# Nanobody mutations against a bacterial four helix bundle protein

The target was a bacterial four helix bundle protein: MSNDQWSAEQNVILAKSYAFAVRMLKLHKHLRMAQQEHIVSKQVVRSGTSFGANVEEAIGAISKADFSAKMSIAYKEARETSYWLRLLHDAEYLEARMFESLHNDCQELCRILFAILRGNGRA

The starting nanobody, numbered sequentially, was: QVQLVESGGALVQPGGSLRLSCAASGFAFSSVVTRWYRQAPGKEREWVAGMSKDGRKTSYEDSVKGRFTISRDDARNTVYLQMNSLKPEDTAVYYCNVVRGLLYWGQGTQVTVSS

Predicted starting complex, target first:
């Protein structure tokens, strides 16, 4: 039927990045209201929602070059989000269970994005 | 709700022409980026052509540039792929594609270029 890896990865990354962006909005609310954290919370929500927007733009790109550029930005933002989550956890603003859940999601997205980027020249 | 239906695929001789159509329901093509892909037997689905939301920017895979043209009729909510100077290598199932939270594909239309 189709290129299962290419098509499936793109649908998966679209759905998962959107779901993760929703979780980032909830995390921002938690950090702001329950933890009184107002500085890093802005950074993590910005990067954590921005990479999904870049994924959507990349997958909707009209050229291979535009796809590659937008997907690279998405990957960079996802890695930045991983950094902020680890920082929030190590600074005790994010307890272990919540951190592991969010960071595992973020790491999965990073792996998917990396795989898409490695295959980009062939897609 | 969202549906894409390709049509116009046929058997043609090398050097011939075809126009493929992709009719949409559930959304307007002017609200999305639209793309044509193709998949030859035993090969990965590959990018062919793309068109921006406003219809002003288009792009093409190198092997089809100058031979294929993507266009759109907003009144009919239909996207076209005009294929000229067809080659046996163009033999494939052709799919139109949009993104609206998920990727949406039509069922495909078979193009066969053979003498």
């Amino acid at each position: 039927m189709s290129n299962d890896q290419w098509s499936a990865e793109q649908n998966v990354i679209l759905a998962k990045s959107y779901a993760f962006a929703v979780r980032m909005l909830k995390l921002h609310k938690h950090l702001r209201m329950a933890q009184q954290e107002h500085i890093v919370s802005k950074q993590v929500v910005r990067s954590g929602t921005s990479f999904g927007a870049n994924v959507e733009e990349a997958i909707g790109a009209i050229s291979k070059a535009d796809f590659s550029a937008k997907m690279s930005i998405a990957y960079k933002e996802a890695r930045e989000t991983s950094y902020w989550l680890r920082l929030l956890h190590d600074a005790e603003y994010l307890e272990a269970r919540m951190f592991e859940s969010l960071h595992n999601d973020c790491q999965e997205l990073c792996r998917i994005l990396f795989a898409i980027l490695r295959g980009n020249g062939r897609a | 709700q969202v549906q894409l239906v390709e049509s116009g695929g046929a058997l043609v001789q090398p050097g011939g022409s075809l126009r493929l159509s992709c009719a949409a329901s559930g959304f307007a093509f002017s609200s999305v980026v639209t793309r044509w892909y193709r998949q030859a037997p035993g090969k990965e689905r590959e990018w062919v052509a793309g068109m921006s939301k406003d219809g002003r920017k288009t792009s093409y895979e190198d092997s089809v540039k100058g031979r294929f043209t993507i266009s759109r009729d907003d009144a009919r909510n239909t996207v076209y792929l005009q294929m000229n100077s067809l080659k046996p290598e163009d033999t494939a199932v052709y799919y139109c594609n949009v993104v609206r939270g998920l990727l949406y594909w039509g069922q495909g239309t078979q193009v066969t270029v053979s003498s």

All structures and binding outcomes here were computed, and none was measured.

Trial 1. We began with tyrosine in place of the nanobody's Arg35 in CDR1 and serine in place of Leu102 in CDR3. The starting design had no reliable placement, so neither had known contacts. Computed binding went down. The variant was equally unsettled, leaving no contacts to explain why.

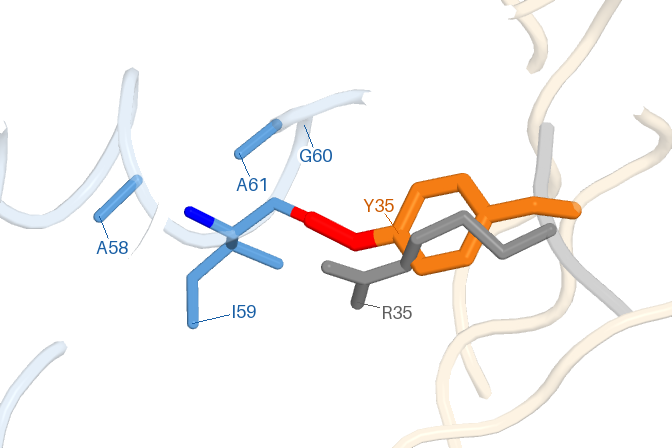
Tyrosine (orange) in place of Arg35 (gray), with target residues Ala58 to Ala61 (blue). The close-ups each come from a single predicted structure, whose polar contacts are dashed; the description keeps to bonds found in a majority of the models.

Trial 2. Again from the start, the nanobody received glutamine in place of Val33 in CDR1 and leucine in place of Arg100 in CDR3. It became far more likely to bind, by the model, and both mutations were kept. Gln33 hydrogen-bonded to the backbone of target Glu57 and Gly60, while Leu100 grazed target Glu56. An amide can reach backbone groups as valine cannot, which may have helped anchor the nanobody.

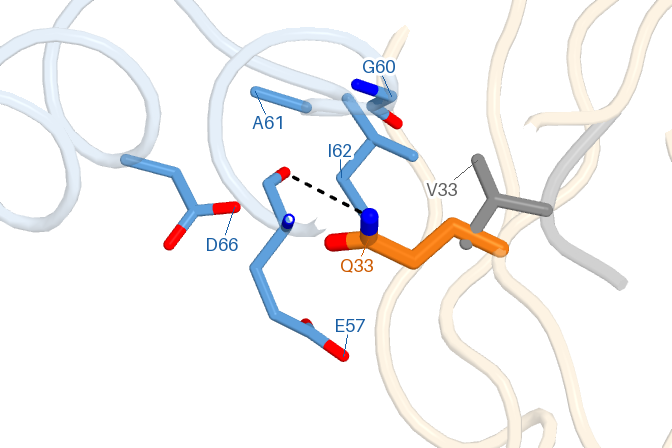
Glutamine in place of Val33, with target Glu57, Gly60 and Ile62.

Trial 3. Next came serine in place of the nanobody's Asp54, a CDR2 residue without lasting contact, and valine in place of Leu103. That leucine lay against target Trp6, Ser7, Gln10 and Ile59, its backbone hydrogen-bonded to Asn11. Computed binding went up, making this the best design so far. Val103 retained Trp6, Ser7 and the hydrogen bond, Ser54 made no lasting contact, and nanobody Val99 left target Glu56. These reduced contacts did not explain the gain.

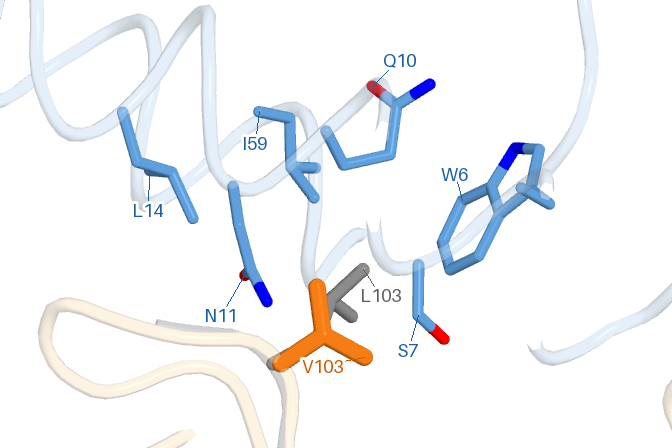
Valine in place of Leu103, with target Trp6, Ser7, Gln10, Asn11 and Ile59.

Trial 4. The nanobody took lysine in place of Arg35 and phenylalanine in place of Leu100, which grazed target Glu56. Arg35 hydrogen-bonded to the backbone of target Ile59 and Ala61 and rested on Gly60. By the model, the variant was less likely to bind. Lys35 kept those bonds and Phe100 still grazed Glu56, but nanobody Gln33 stopped pressing on target Ile62. Arginine's broad, flat tip may bridge backbone carbonyls better.

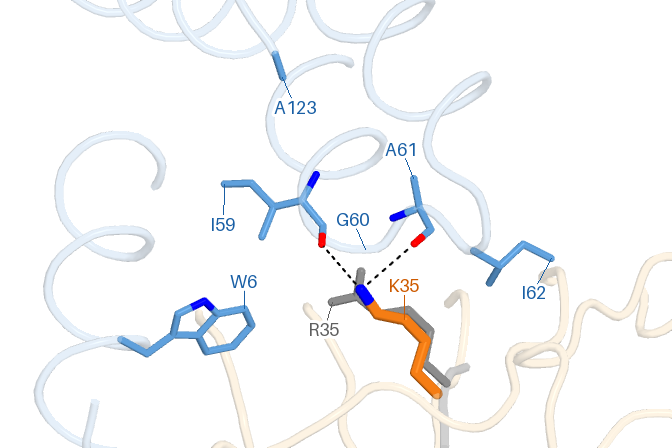
Lysine in place of Arg35, with target Trp6 and Ile59 to Ile62.

Trial 5. We then had serine in place of the nanobody's Gly50, which brushed target Ile62, and leucine in place of Gly101, whose backbone hydrogen-bonded to target Glu56. Computed binding went down sharply. No dependable placement remained, perhaps because one or both positions lacked room for a side chain.

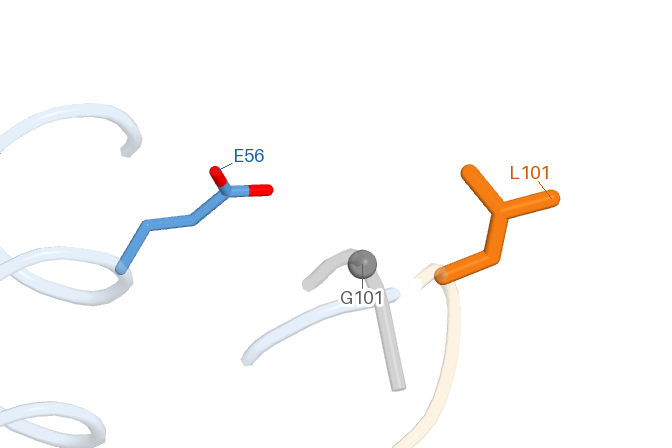
Leucine in place of Gly101, with target Glu56.

Trial 6. Glycine in place of Arg35 and threonine in place of Gly101 altered two nanobody residues that hydrogen-bonded to the target. The model made this design much less likely to bind. It could not be placed reliably, and losing arginine's grip on the target backbone was one plausible cause.

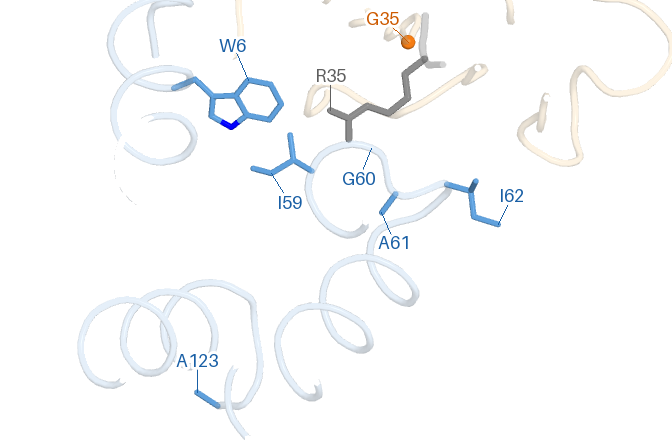
Glycine in place of Arg35, with target Ile59 to Ile62.

Trial 7. Here the nanobody had tyrosine in place of Lys53, which formed a salt bridge with target Glu57, and asparagine in place of Gly101, the partner of target Glu56. Computed binding went far down. The placement became uncertain. Neutral tyrosine cannot form a salt bridge, though replacing the glycine may have mattered as much.

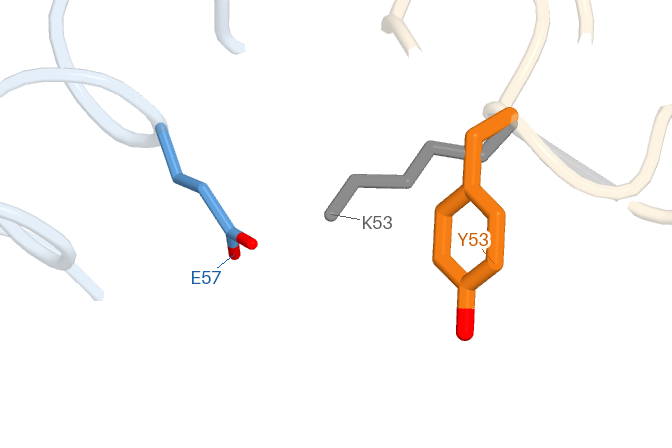
Tyrosine in place of Lys53, laid onto the earlier design's pose, with target Glu57.

Trial 8. Three nanobody mutations came together: threonine in place of Ser31, glutamate in place of Lys57 and phenylalanine in place of Leu102. Ser31 had no lasting contact, Lys57 brushed target Ile62, and Leu102 rested on target Asn11. Computed binding went up, and all three entered the best design so far. Each position kept its contact pattern, while nanobody Val103 now also leaned on Asn11. The ring may have seated CDR3 more snugly, but its share could not be separated.

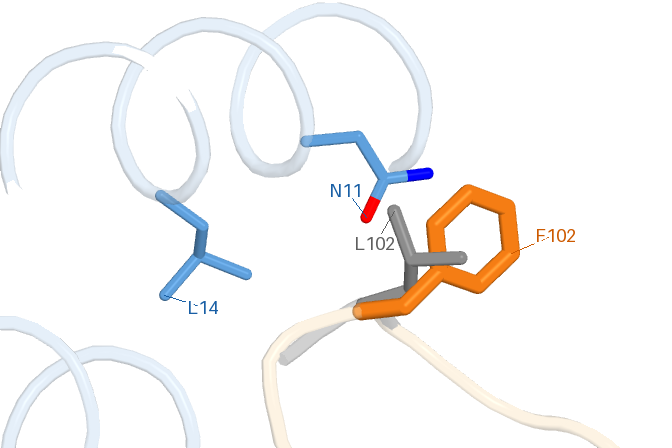
Phenylalanine in place of Leu102, with target Asn11 and Leu14.

Trial 9. The nanobody got methionine in place of Ser52, which skimmed target Ile62, and arginine in place of Gly101, bonded to target Glu56. It was far less likely to bind, by the model. Met52 lay against Ile62 and Arg101 reached target Tyr18, but the Glu56 bond disappeared, as did one from nanobody Gln33 to target Lys70. Added contacts apparently did not compensate.

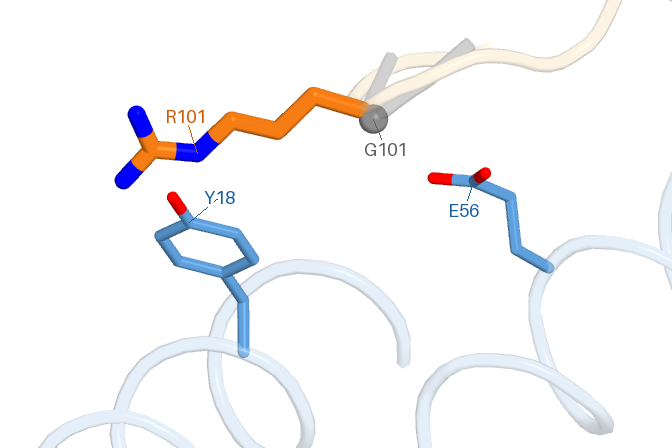
Arginine in place of Gly101, with target Tyr18 and Glu56.

Trial 10. This nanobody combined lysine in place of Arg35, alanine in place of Gly101 and histidine in place of Phe102. The old residues engaged the target's Ile59 to Ala61, Glu56 and Asn11, respectively. Computed binding went down steeply. Lys35 and His102 kept those partners, but Ala101 lost the Glu56 hydrogen bond, Gln33 its bond to target Lys70, and Val103 its packing against Asn11. Even a methyl group may have displaced CDR3.

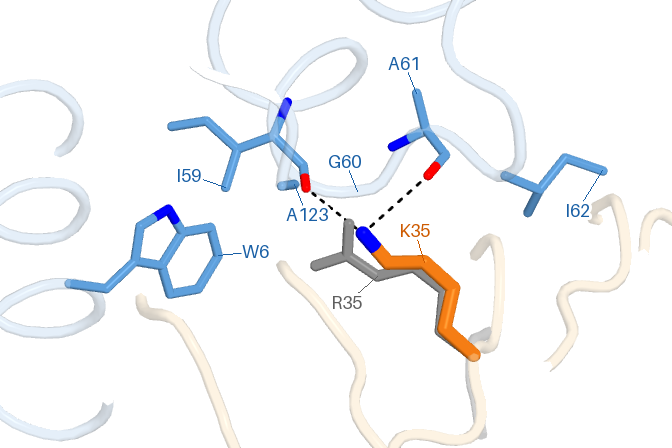
Lysine in place of Arg35, with target Ile59 to Ile62.

Trial 11. Next were asparagine in place of the nanobody's Arg35, tyrosine in place of Met51 and serine in place of Phe102. These had held the target backbone, brushed Ile62 and covered Asn11, respectively. The model rated binding much less likely. Asn35 bonded to target Gly60 and Ala61 but not Ile59, Tyr51 added nothing, and Ser102 only skimmed target Asn11 and Leu14. The shorter side chains probably loosened both patches.

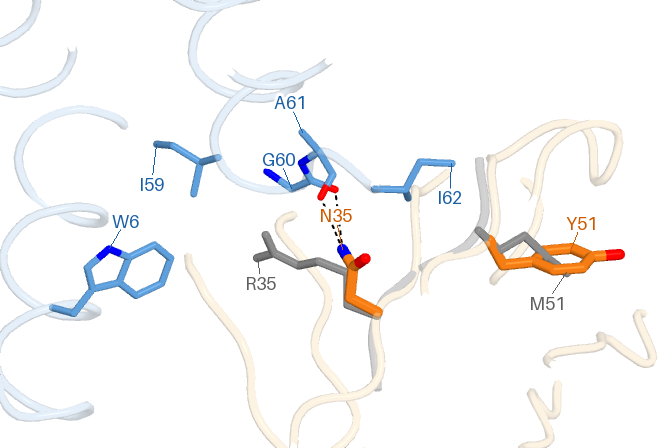
Asparagine in place of Arg35 and tyrosine in place of Met51, with target Ile59 to Ile62.

Trial 12. The nanobody received asparagine in place of Ser52, beside target Ile62, and tyrosine in place of Val99, nestled against target Leu14, Ile59 and Gly60. Computed binding went down a long way. The complex lost its defined arrangement, possibly because tyrosine overfilled a small hydrophobic hollow.

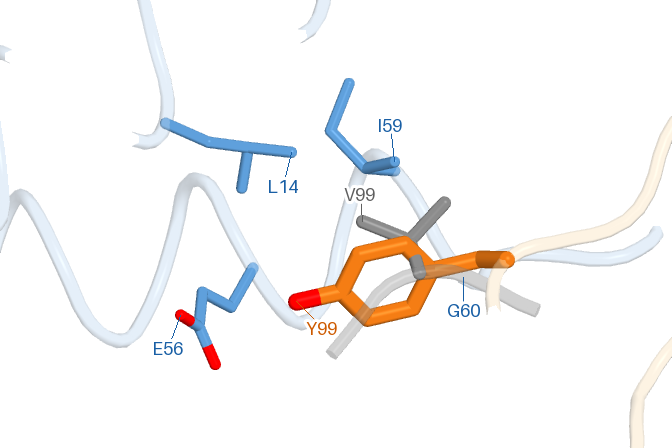
Tyrosine in place of Val99, with target Leu14, Ile59 and Gly60.

Trial 13. Serine in place of the nanobody's Gly50, near target Ile62, was paired with tryptophan in place of Phe102, on target Asn11. Binding became far less likely, by the model. As with the earlier Ser50, no reliable placement emerged, suggesting crowding there, although tryptophan's bulk could have contributed.

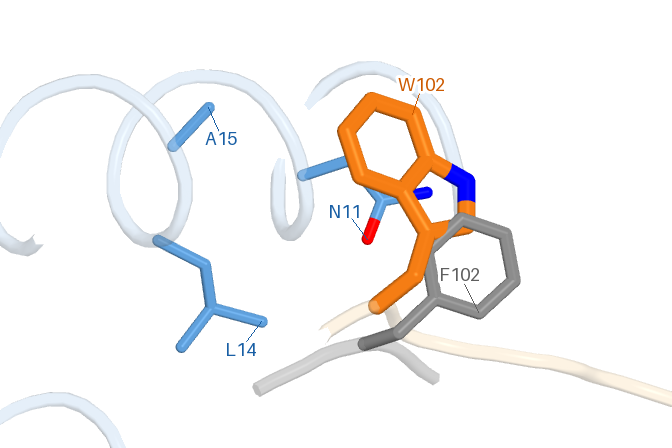
Tryptophan in place of Phe102, with target Asn11, Leu14 and Ala15.

Trial 14. The nanobody had threonine in place of Ser52, which skimmed target Ile62, and serine in place of Gly101, bonded to target Glu56. Computed binding went down. Both contacts survived, perhaps explaining why the loss was milder than with other replacements of Gly101, but not the loss itself.

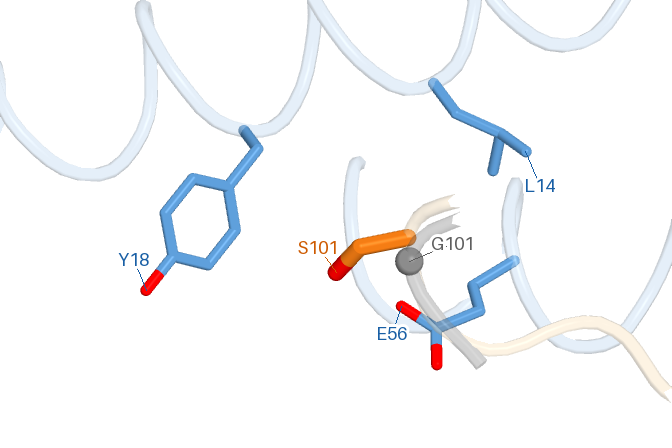
Serine in place of Gly101, with target Leu14, Tyr18 and Glu56.

Trial 15. Then came glutamate in place of the nanobody's Gly50, next to target Ile62, and methionine in place of Phe102, against target Asn11. The variant was much less likely to bind, by the model. Its placement was unresolved, again consistent with position 50 having little room.

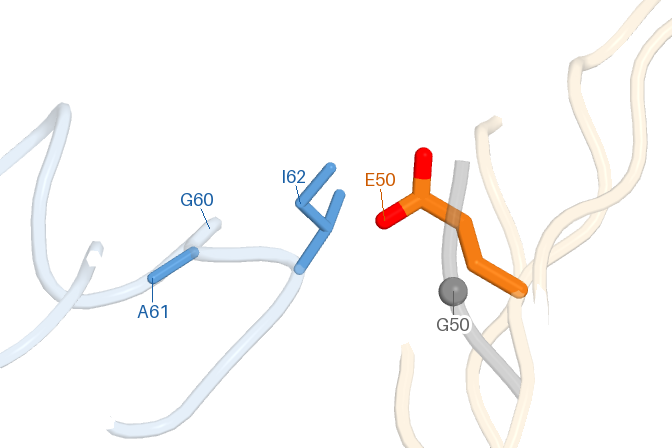
Glutamate in place of Gly50, with target Gly60 to Ile62.

Trial 16. The nanobody carried histidine in place of Arg35, which held the target backbone, and leucine in place of Phe102, which covered target Asn11. Computed binding went down heavily. No settled complex formed. Leucine had been compatible with one earlier, so histidine's shorter reach seemed the likelier cause.

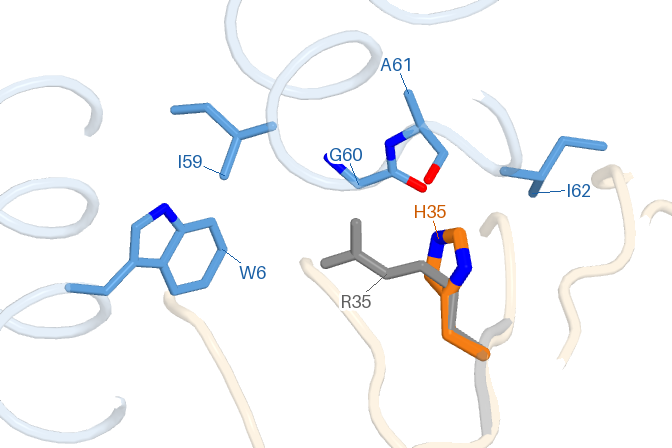
Histidine in place of Arg35, laid onto the earlier design's pose, with target Ile59 to Ile62.

Trial 17. We had asparagine in place of the nanobody's Arg35, bonded to target Ile59 and Ala61, and tyrosine in place of Phe102, on target Asn11. The model found binding far less likely. Tyr102 stayed on Asn11, but Asn35 bonded only to Ala61, and nanobody Gln33 lost target Lys70. Asparagine was probably too short to span the loop.

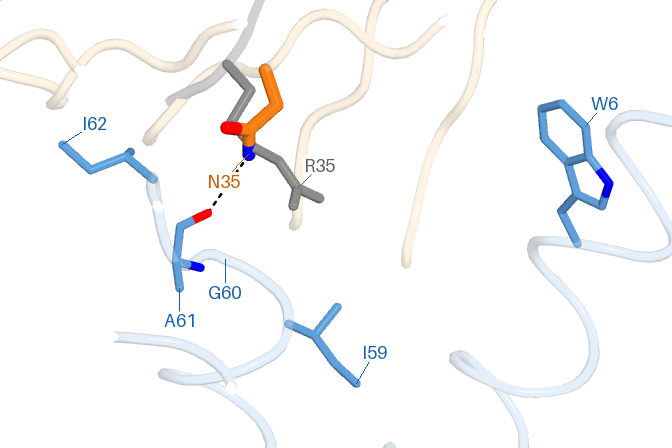
Asparagine in place of Arg35, with target Ile59 to Ile62.

The best design overall came from trial 8 and was far more likely to bind than the start, by the model: QVQLVESGGALVQPGGSLRLSCAASGFAFSTVQTRWYRQAPGKEREWVAGMSKSGRETSYEDSVKGRFTISRDDARNTVYLQMNSLKPEDTAVYYCNVVLGFVYWGQGTQVTVSS

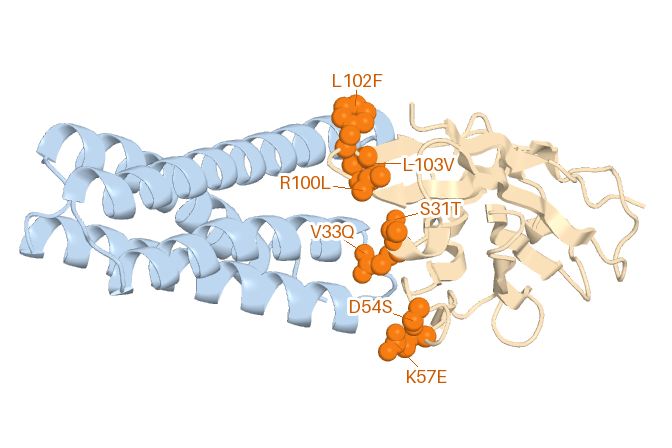
The final complex, with the target pale blue, the nanobody pale orange and side chains differing from the start as orange spheres.

Since mutations always came in groups, each preference was an inference. Where the target's helix ran into a loop, from Glu57 to Ile62, the predictions favored long polar nanobody side chains. Gln33 and Arg35 hydrogen-bonded to the target backbone, Gln33 also reached target Lys70, and Lys53 paired with target Glu57. Nanobody Ser59 added a bond to the backbone of target Ile62.

In CDR3, the predictions favored compact Val99 against target Leu14 and Ile59, Gly101 bonded to target Glu56, Phe102 over target Asn11, and Val103 beside target Trp6, Ser7 and Asn11. The framework's Arg45 and Trp105 met target Asn3 and Ser7, respectively. The predictions argued against replacing the nanobody's Arg35, adding side chains at Gly50 or Gly101, enlarging Ser52 or Val99, and removing the charge of Lys53.